Nanobody mutations against a bacterial cyclic nucleotide-binding domain-containing protein

The target was a bacterial cyclic nucleotide-binding domain-containing protein: MSELARIETVVFLQSVDVFSYCKAEEVLRIAAIAQERSVAAGEKIYSANEPAEAMFCVVRGSVKVEPGNGETKIVGPLATFGGVDILRSRLRTTSATAETDTLLLAIESDDLFDLLSNNIEIVKALFRHLIERFQHE

The starting nanobody, numbered sequentially along its chain, was: EVQLLESGGGLVQPGGSLRLSCAASGRTNFAYTLAWFRQAPGKERELVSEIEFLGYTTYADSVKGRFTISRDNSKNTLYLQMNSLKPEDTAVYYCNARGYRYGEEYTYWGQGTLVTVSS

A model of the two together, with the target as the first chain:
Amino acid sequence: MSELARIETVVFLQSVDVFSYCKAEEVLRIAAIAQERSVAAGEKIYSANEPAEAMFCVVRGSVKVEPGNGETKIVGPLATFGGVDILRSRLRTTSATAETDTLLLAIESDDLFDLLSNNIEIVKALFRHLIERFQHE
Amino acid sequence: EVQLLESGGGLVQPGGSLRLSCAASGRTNFAYTLAWFRQAPGKERELVSEIEFLGYTTYADSVKGRFTISRDNSKNTLYLQMNSLKPEDTAVYYCNARGYRYGEEYTYWGQGTLVTVSS
Repeated sequence: MSELARIETVVFLQSVDVFSYCKAEEVLRIAAIAQERSVAAGEKIYSANEPAEAMFCVVRGSVKVEPGNGETKIVGPLATFGGVDILRSRLRTTSATAETDTLLLAIESDDLFDLLSNNIEIVKALFRHLIERFQHE
Repeated sequence: EVQLLESGGGLVQPGGSLRLSCAASGRTNFAYTLAWFRQAPGKERELVSEIEFLGYTTYADSVKGRFTISRDNSKNTLYLQMNSLKPEDTAVYYCNARGYRYGEEYTYWGQGTLVTVSS
């Protein structure tokens, strides 16, 4: 069953960088479509060239993200990954593997796009985050 | 920017106790994973204990049952209670904060506080 209480999921998602401009009621809606996924150390989360069907937030543990050319990133709690693929392409450009026993929140692309289509304020919050990101690059 | 300042280190006999504190200042409105690392002379820096934003903790095997990490978000302070200290715990202890801003990981370190356990 679930490792997180609903309130813990909401509190966690409020702290995730990509959602930092969302209001509490908007984070509640994001939490409603998030699904817990426990992944054992060494288990693949996805492989390059698979269909990109979800983005992920790391609640606990760590994930190795490999582009296949040797440029490897390790991401930990509060990080998000896999979101670019669902926005840009239909295929994964990287592989993701749990380094340690890891708890993720998964947001399926169809659920995310349904949510966004009905919640313009969430879209505006995500764009604000992207704009601030470019100003700090 | 976040600045981290450790305190509470010192000289203690084996079996004794110390409590380390780490005060965070600056931009403390982001969520962070907080941790204690230590570095003994001639060795690499190693993770001692970590506490996630939601309060989940992990410990190095060498300190389990003896050390307790905690955080007080209202004071922006991280603590490490060290009991049953051994000579091998002698090291400089560093406070560490990790978070994400604008899609990138940011890591901050304190200056360190020396703990000496002498027999």

Every structure and binding outcome described here came from computation rather than experiment.

In trial 1, the prediction for Arg101Gln with Tyr102Trp, both in CDR3, was impaired binding relative to the starting design, which served as the reference. Binder Tyr102 had hydrogen-bonded through its backbone to target Asp17 and Arg133 and rested against Glu132, Arg133 and His136, while binder Arg101 only grazed Asp17. The variant could not be placed reliably on the target, so the cause was unclear. Neither mutation was kept.

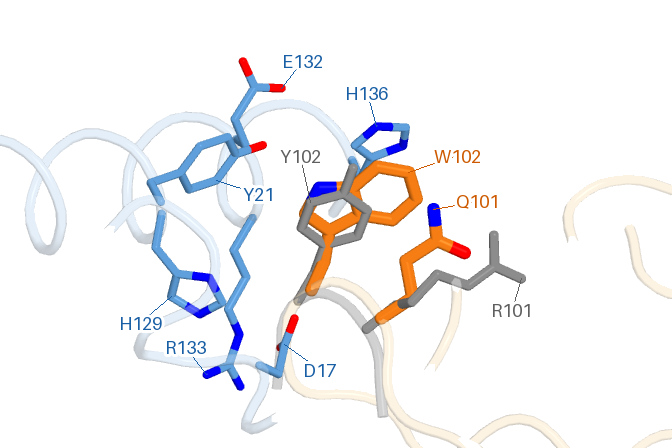
Tyr102Trp and Arg101Gln, with old side chains in gray, new ones in orange, and target residues including Asp17, Arg133 and His136 in blue. Each close-up shows one of several predicted models, with close polar atoms joined by dashes; the text counts only contacts that most of the models share.

In trial 2, the CDR2 mutations Phe53Val and Leu54Val seemed favorable to predicted binding. Val53 kept the contact with target Ser15 and added Leu78, while Val54 kept target Phe12 and added Glu8. Compact, branched side chains may have fitted better against this target helix, although neither mutation was tested alone. The variant became the reference.

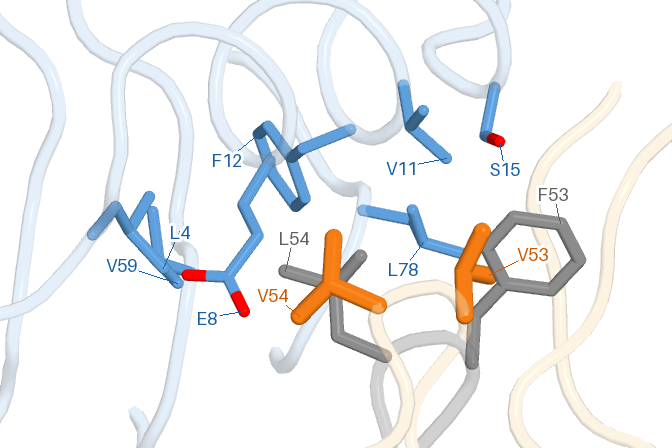
Phe53Val and Leu54Val near target Glu8, Phe12, Ser15 and Leu78.

In trial 3, Val54Ile with Tyr100Gln appeared strongly detrimental to modelled binding. Binder Tyr100 had lain against target Leu78 and Ala79 and hydrogen-bonded to the backbone of Gly76. Glutamine can form hydrogen bonds but has no ring to cover that nonpolar strand. With no dependable pose and position 54 also changed, this explanation remained an inference. The reference stood.

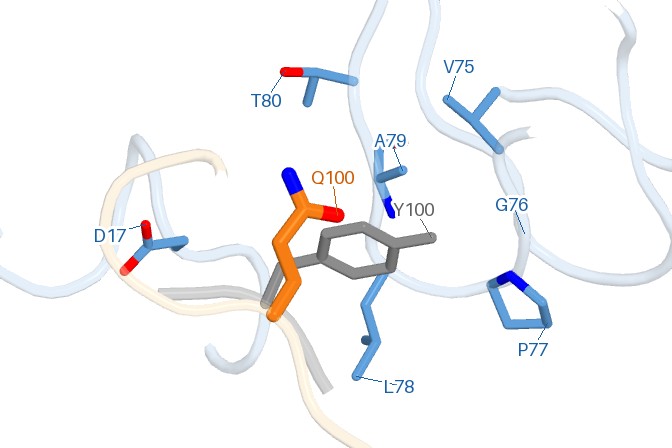
Tyr100Gln beside target Gly76, Leu78 and Ala79.

Trial 4 combined Phe30Trp, Tyr32Leu, Glu52Gly and Val54Glu, and was flagged for a large predicted affinity loss. The binder shifted, and Gly52 lost the salt bridge that glutamate had made with target Arg60. Binder Glu54 still touched target Glu8 and Phe12, but placed a negative charge beside an acid and a nonpolar ring, probably a poor match. In CDR1, neither Trp30 nor Leu32 made a steady contact. All four mutations were dropped.

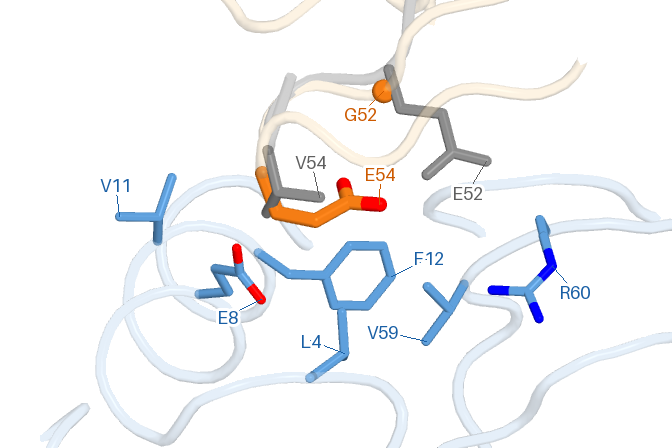
Val54Glu and Glu52Gly near target Glu8, Phe12 and Arg60.

Trial 5 examined Ala31Val, Glu52Gln, Tyr100Asn and Gly103Val, and the computed result was a large loss of binding. In the reference, Ala31 touched target Ser15 and the Gly103 backbone hydrogen-bonded to target Asp17. The variant had no trustworthy pose, but removing both the charge facing target Arg60 and the ring covering target Leu78 and Ala79 plausibly contributed. The reference was unchanged.

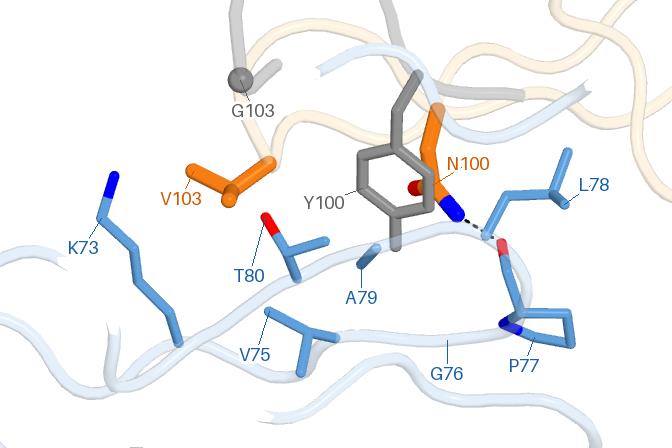
Tyr100Asn and Gly103Val near target Lys73 and the stretch from Val75 to Thr80.

In trial 6, the prediction for the CDR1 pair Ala31Gly and Tyr32Phe was improved binding. Where alanine had simply rested against target Ser15, Gly31 formed a backbone-to-backbone hydrogen bond with it, perhaps because losing the methyl group let the loop approach or turn more freely. Binder residue 32 only brushed target Leu78, with or without its hydroxyl. Both mutations entered the reference.

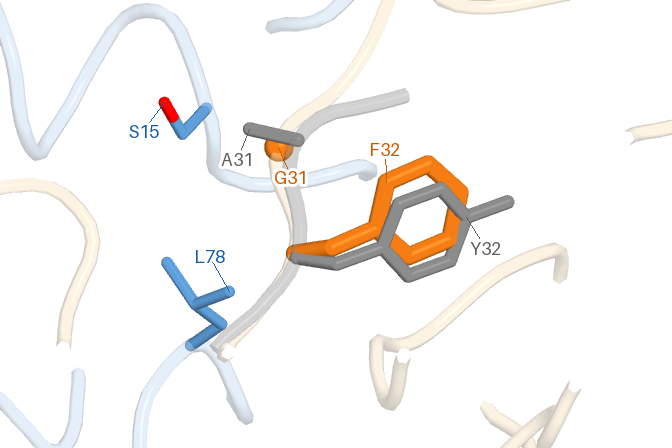
Ala31Gly and Tyr32Phe beside target Ser15 and Leu78.

In trial 7, Phe32Tyr and Arg101Met seemed unfavorable to predicted binding when placed in the reference. Both positions kept their marginal contacts, with target Leu78 and Asp17 respectively. Elsewhere, binder Phe30 gained contacts with target Asp17 and Ser20, and binder Tyr56 hydrogen-bonded to the backbone of target Glu3. These contacts did not explain the loss, and the variant was set aside.

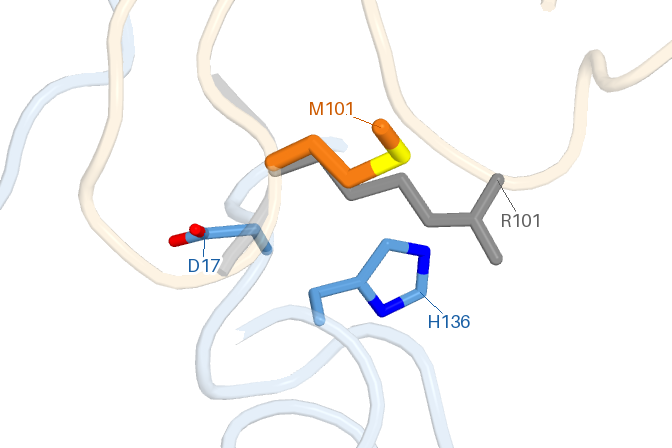
Arg101Met near target Asp17 and His136.

In trial 8, Asn29Gln, Phe30Leu, Glu52Arg and Tyr56Trp together appeared highly detrimental to computed binding. Binder residues 29 and 30 had touched the target only lightly, whereas Glu52 and Tyr56 both met target Arg60. Arginine at 52 would turn an attractive charge pair into a repulsive one, a likely cost, though no reliable structure emerged to support it. The reference was retained.

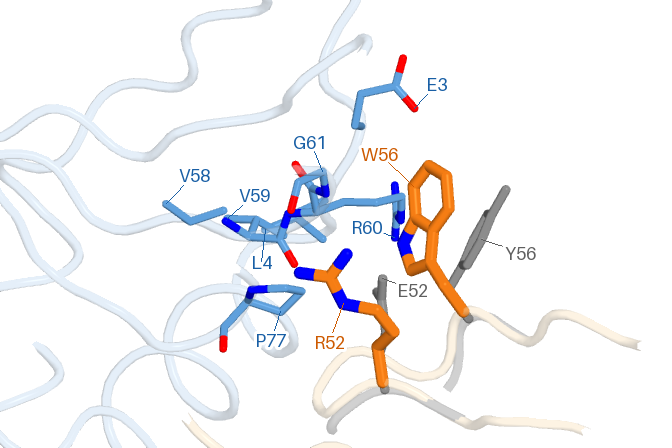
Glu52Arg and Tyr56Trp, with the variant laid onto the reference pose, near target Val59, Arg60 and Pro77.

In trial 9, Phe30Arg, Glu52Asp, Val54Leu and Tyr100Val were flagged for a predicted affinity loss. Val100 touched target Asp17, Leu78 and Ala79 but lacked tyrosine's hydrogen bond to Gly76. Asp52 made no salt bridge with target Arg60, and binder Gly31 lost its bond to target Ser15. Leu54 added target Val11, Arg30 skimmed target Ser20, and binder Glu105 bonded to the target Gly76 backbone, but these apparently did not compensate. Nothing was carried forward.

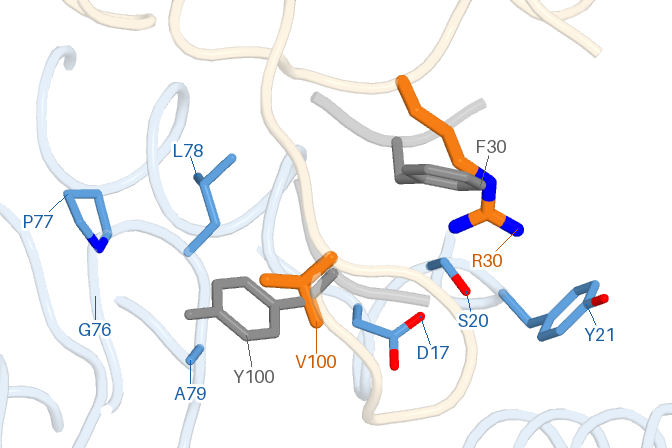
Tyr100Val and Phe30Arg near target Asp17, Ser20, Gly76 and Leu78.

Trial 10 examined Glu52Asp, Arg98Lys, Arg101Met and Gly103Asp, and the result was a gain in predicted binding. Asp103 formed a salt bridge with target Lys73 in place of glycine's backbone bond to Asp17. Met101 settled against target Asp17 and Arg133, where a neutral chain may have suited the nearby positive charge better than arginine did. Asp52 kept the salt bridge with target Arg60, and Lys98, like arginine, hardly met target Leu78.

Binder Tyr102 also left target Glu132 and Arg133 and now lay against Val18, Thr80 and Val84. Binder Asn29 gained a hydrogen bond to target Tyr21, while binder Phe30 and Tyr100 reached target Asp17 and Val75 respectively. Since Met101 and Asp52 had each appeared in a losing variant, the gain could be credited only to the combination, which became the reference.

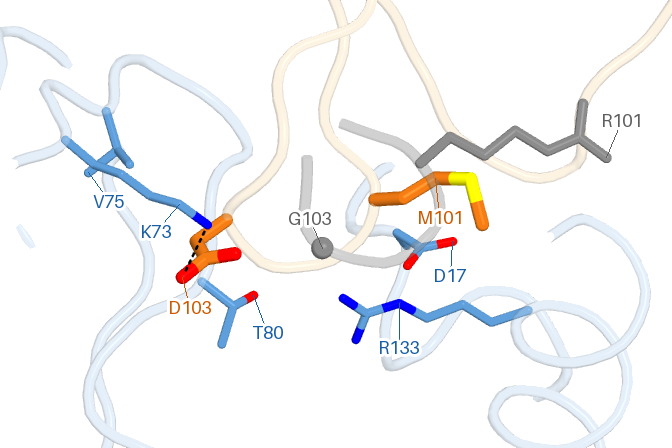
Gly103Asp and Arg101Met, with the old binder laid onto the new pose, near target Asp17, Lys73 and Arg133.

In trial 11, the prediction for Asp52Tyr with Glu104Gln was severely impaired binding. The two binder acids had formed salt bridges with target Arg60 and Lys73 respectively, which neutral replacements could not do. That probably mattered, although the variant's placement was uncertain. Both acids stayed in the reference.

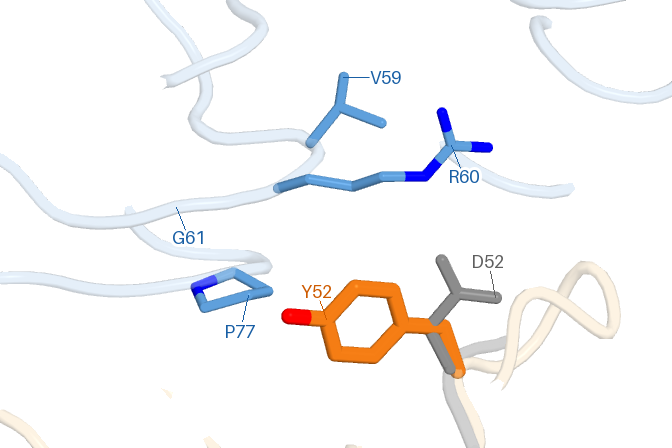
Asp52Tyr, with the variant laid onto the reference pose, near target Arg60 and Pro77.

In trial 12, Phe32Asn, Val54Asp, Tyr102Trp and Asp103Glu seemed very unfavorable to modelled binding. Binder Tyr102 had hydrogen-bonded to the backbone of target Gly83 and Val84, and tryptophan is bulkier and lacks its hydroxyl. Asp54 brought a charge to where valine had met target Glu8, Val11 and Phe12, while Glu103 lengthened the acid paired with target Lys73. No credible pose was found, the effects could not be separated, and the variant was discarded.

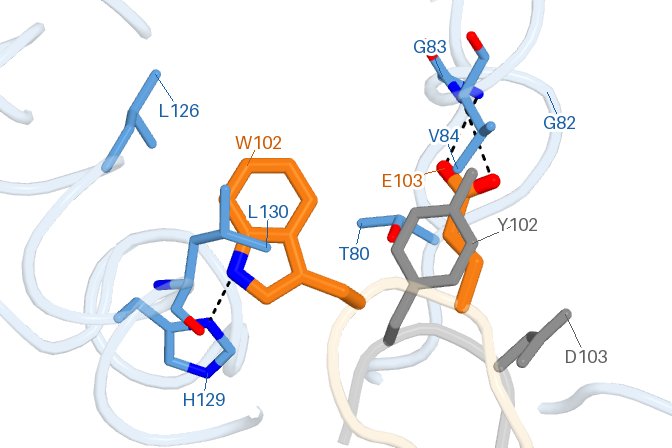
Tyr102Trp and Asp103Glu, with target Thr80, Gly83, Val84 and His129.

In trial 13, Phe32Asp with Val53Phe appeared strongly detrimental to predicted binding. Binder Val53 had sat among target Phe12, Ser15 and Leu78, where a ring may have fitted less well, consistent with trial 2. Asp32 could also have put a charge near the nonpolar target Leu78. The bound arrangement was unresolved, and the reference stood.

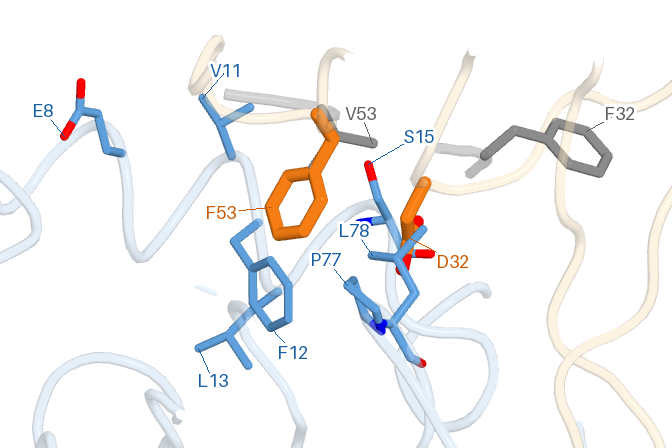
Val53Phe and Phe32Asp, with the variant laid onto the reference pose, near target Phe12, Ser15 and Leu78.

In trial 14, Tyr56Asn and Tyr102Lys were flagged for a large computed affinity loss. They removed one ring lying against target Arg60 and another against target Val18, Thr80 and Val84. A charged lysine seemed ill suited to the latter, largely nonpolar site, but no reliable pose showed where it went. Both tyrosines were retained.

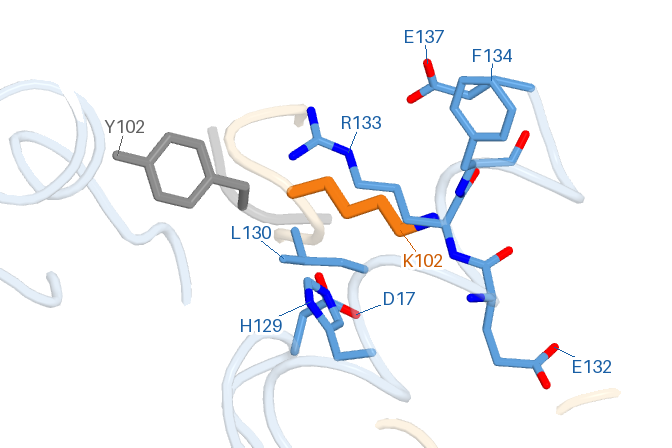
Tyr102Lys, with the variant laid onto the reference pose, alongside target Asp17, His129 and Arg133.

Trial 15 examined Asp52Leu with Asp103Arg, and the predicted result was a large loss of binding. Leucine could not form the salt bridge with target Arg60, and arginine would be expected to repel target Lys73. The variant could not be positioned with confidence, so this reading rested on the earlier contacts. Neither mutation was adopted.

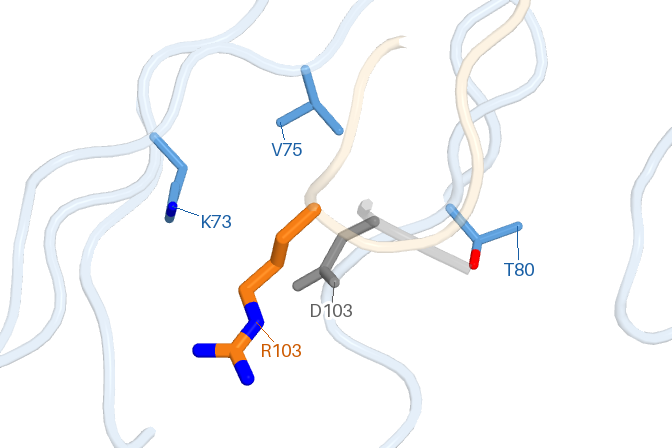
Asp103Arg near target Lys73, Val75 and Thr80.

The best design overall came from trial 10, with a confidently modelled interface and far better predicted binding than the start. It carried Ala31Gly, Tyr32Phe, Glu52Asp, Phe53Val, Leu54Val, Arg98Lys, Arg101Met and Gly103Asp, giving the sequence: EVQLLESGGGLVQPGGSLRLSCAASGRTNFGFTLAWFRQAPGKERELVSEIDVVGYTTYADSVKGRFTISRDNSKNTLYLQMNSLKPEDTAVYYCNAKGYMYDEEYTYWGQGTLVTVSS

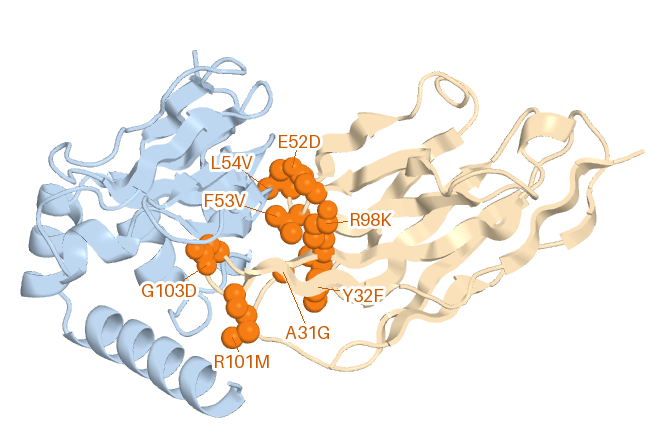
The final complex, with the target in pale blue, the binder in pale orange, and side chains that differ from the start as orange spheres.

The predictions favored a binder with acids facing the target's basic residues: position 52 opposite Arg60, and positions 103 and 104 opposite Lys73. Along the target helix from Glu8 to Ser15, they favored compact nonpolar side chains at binder positions 53 and 54, with glycine at 31 making a backbone hydrogen bond. In CDR3, they favored tyrosines that both packed and hydrogen-bonded, with Tyr100 over target Val75 to Ala79 and Tyr102 by target Thr80, Gly83 and Val84. Between them, Met101 lay against target Asp17 and Arg133.

The changes to avoid, going by the same predictions, were neutralizing or reversing those acids, placing an acid at 54 or a large ring at 53, putting asparagine or aspartate at 32, and replacing Tyr100 or Tyr102. Every trial changed several residues, so each of these preferences was inferred from combinations.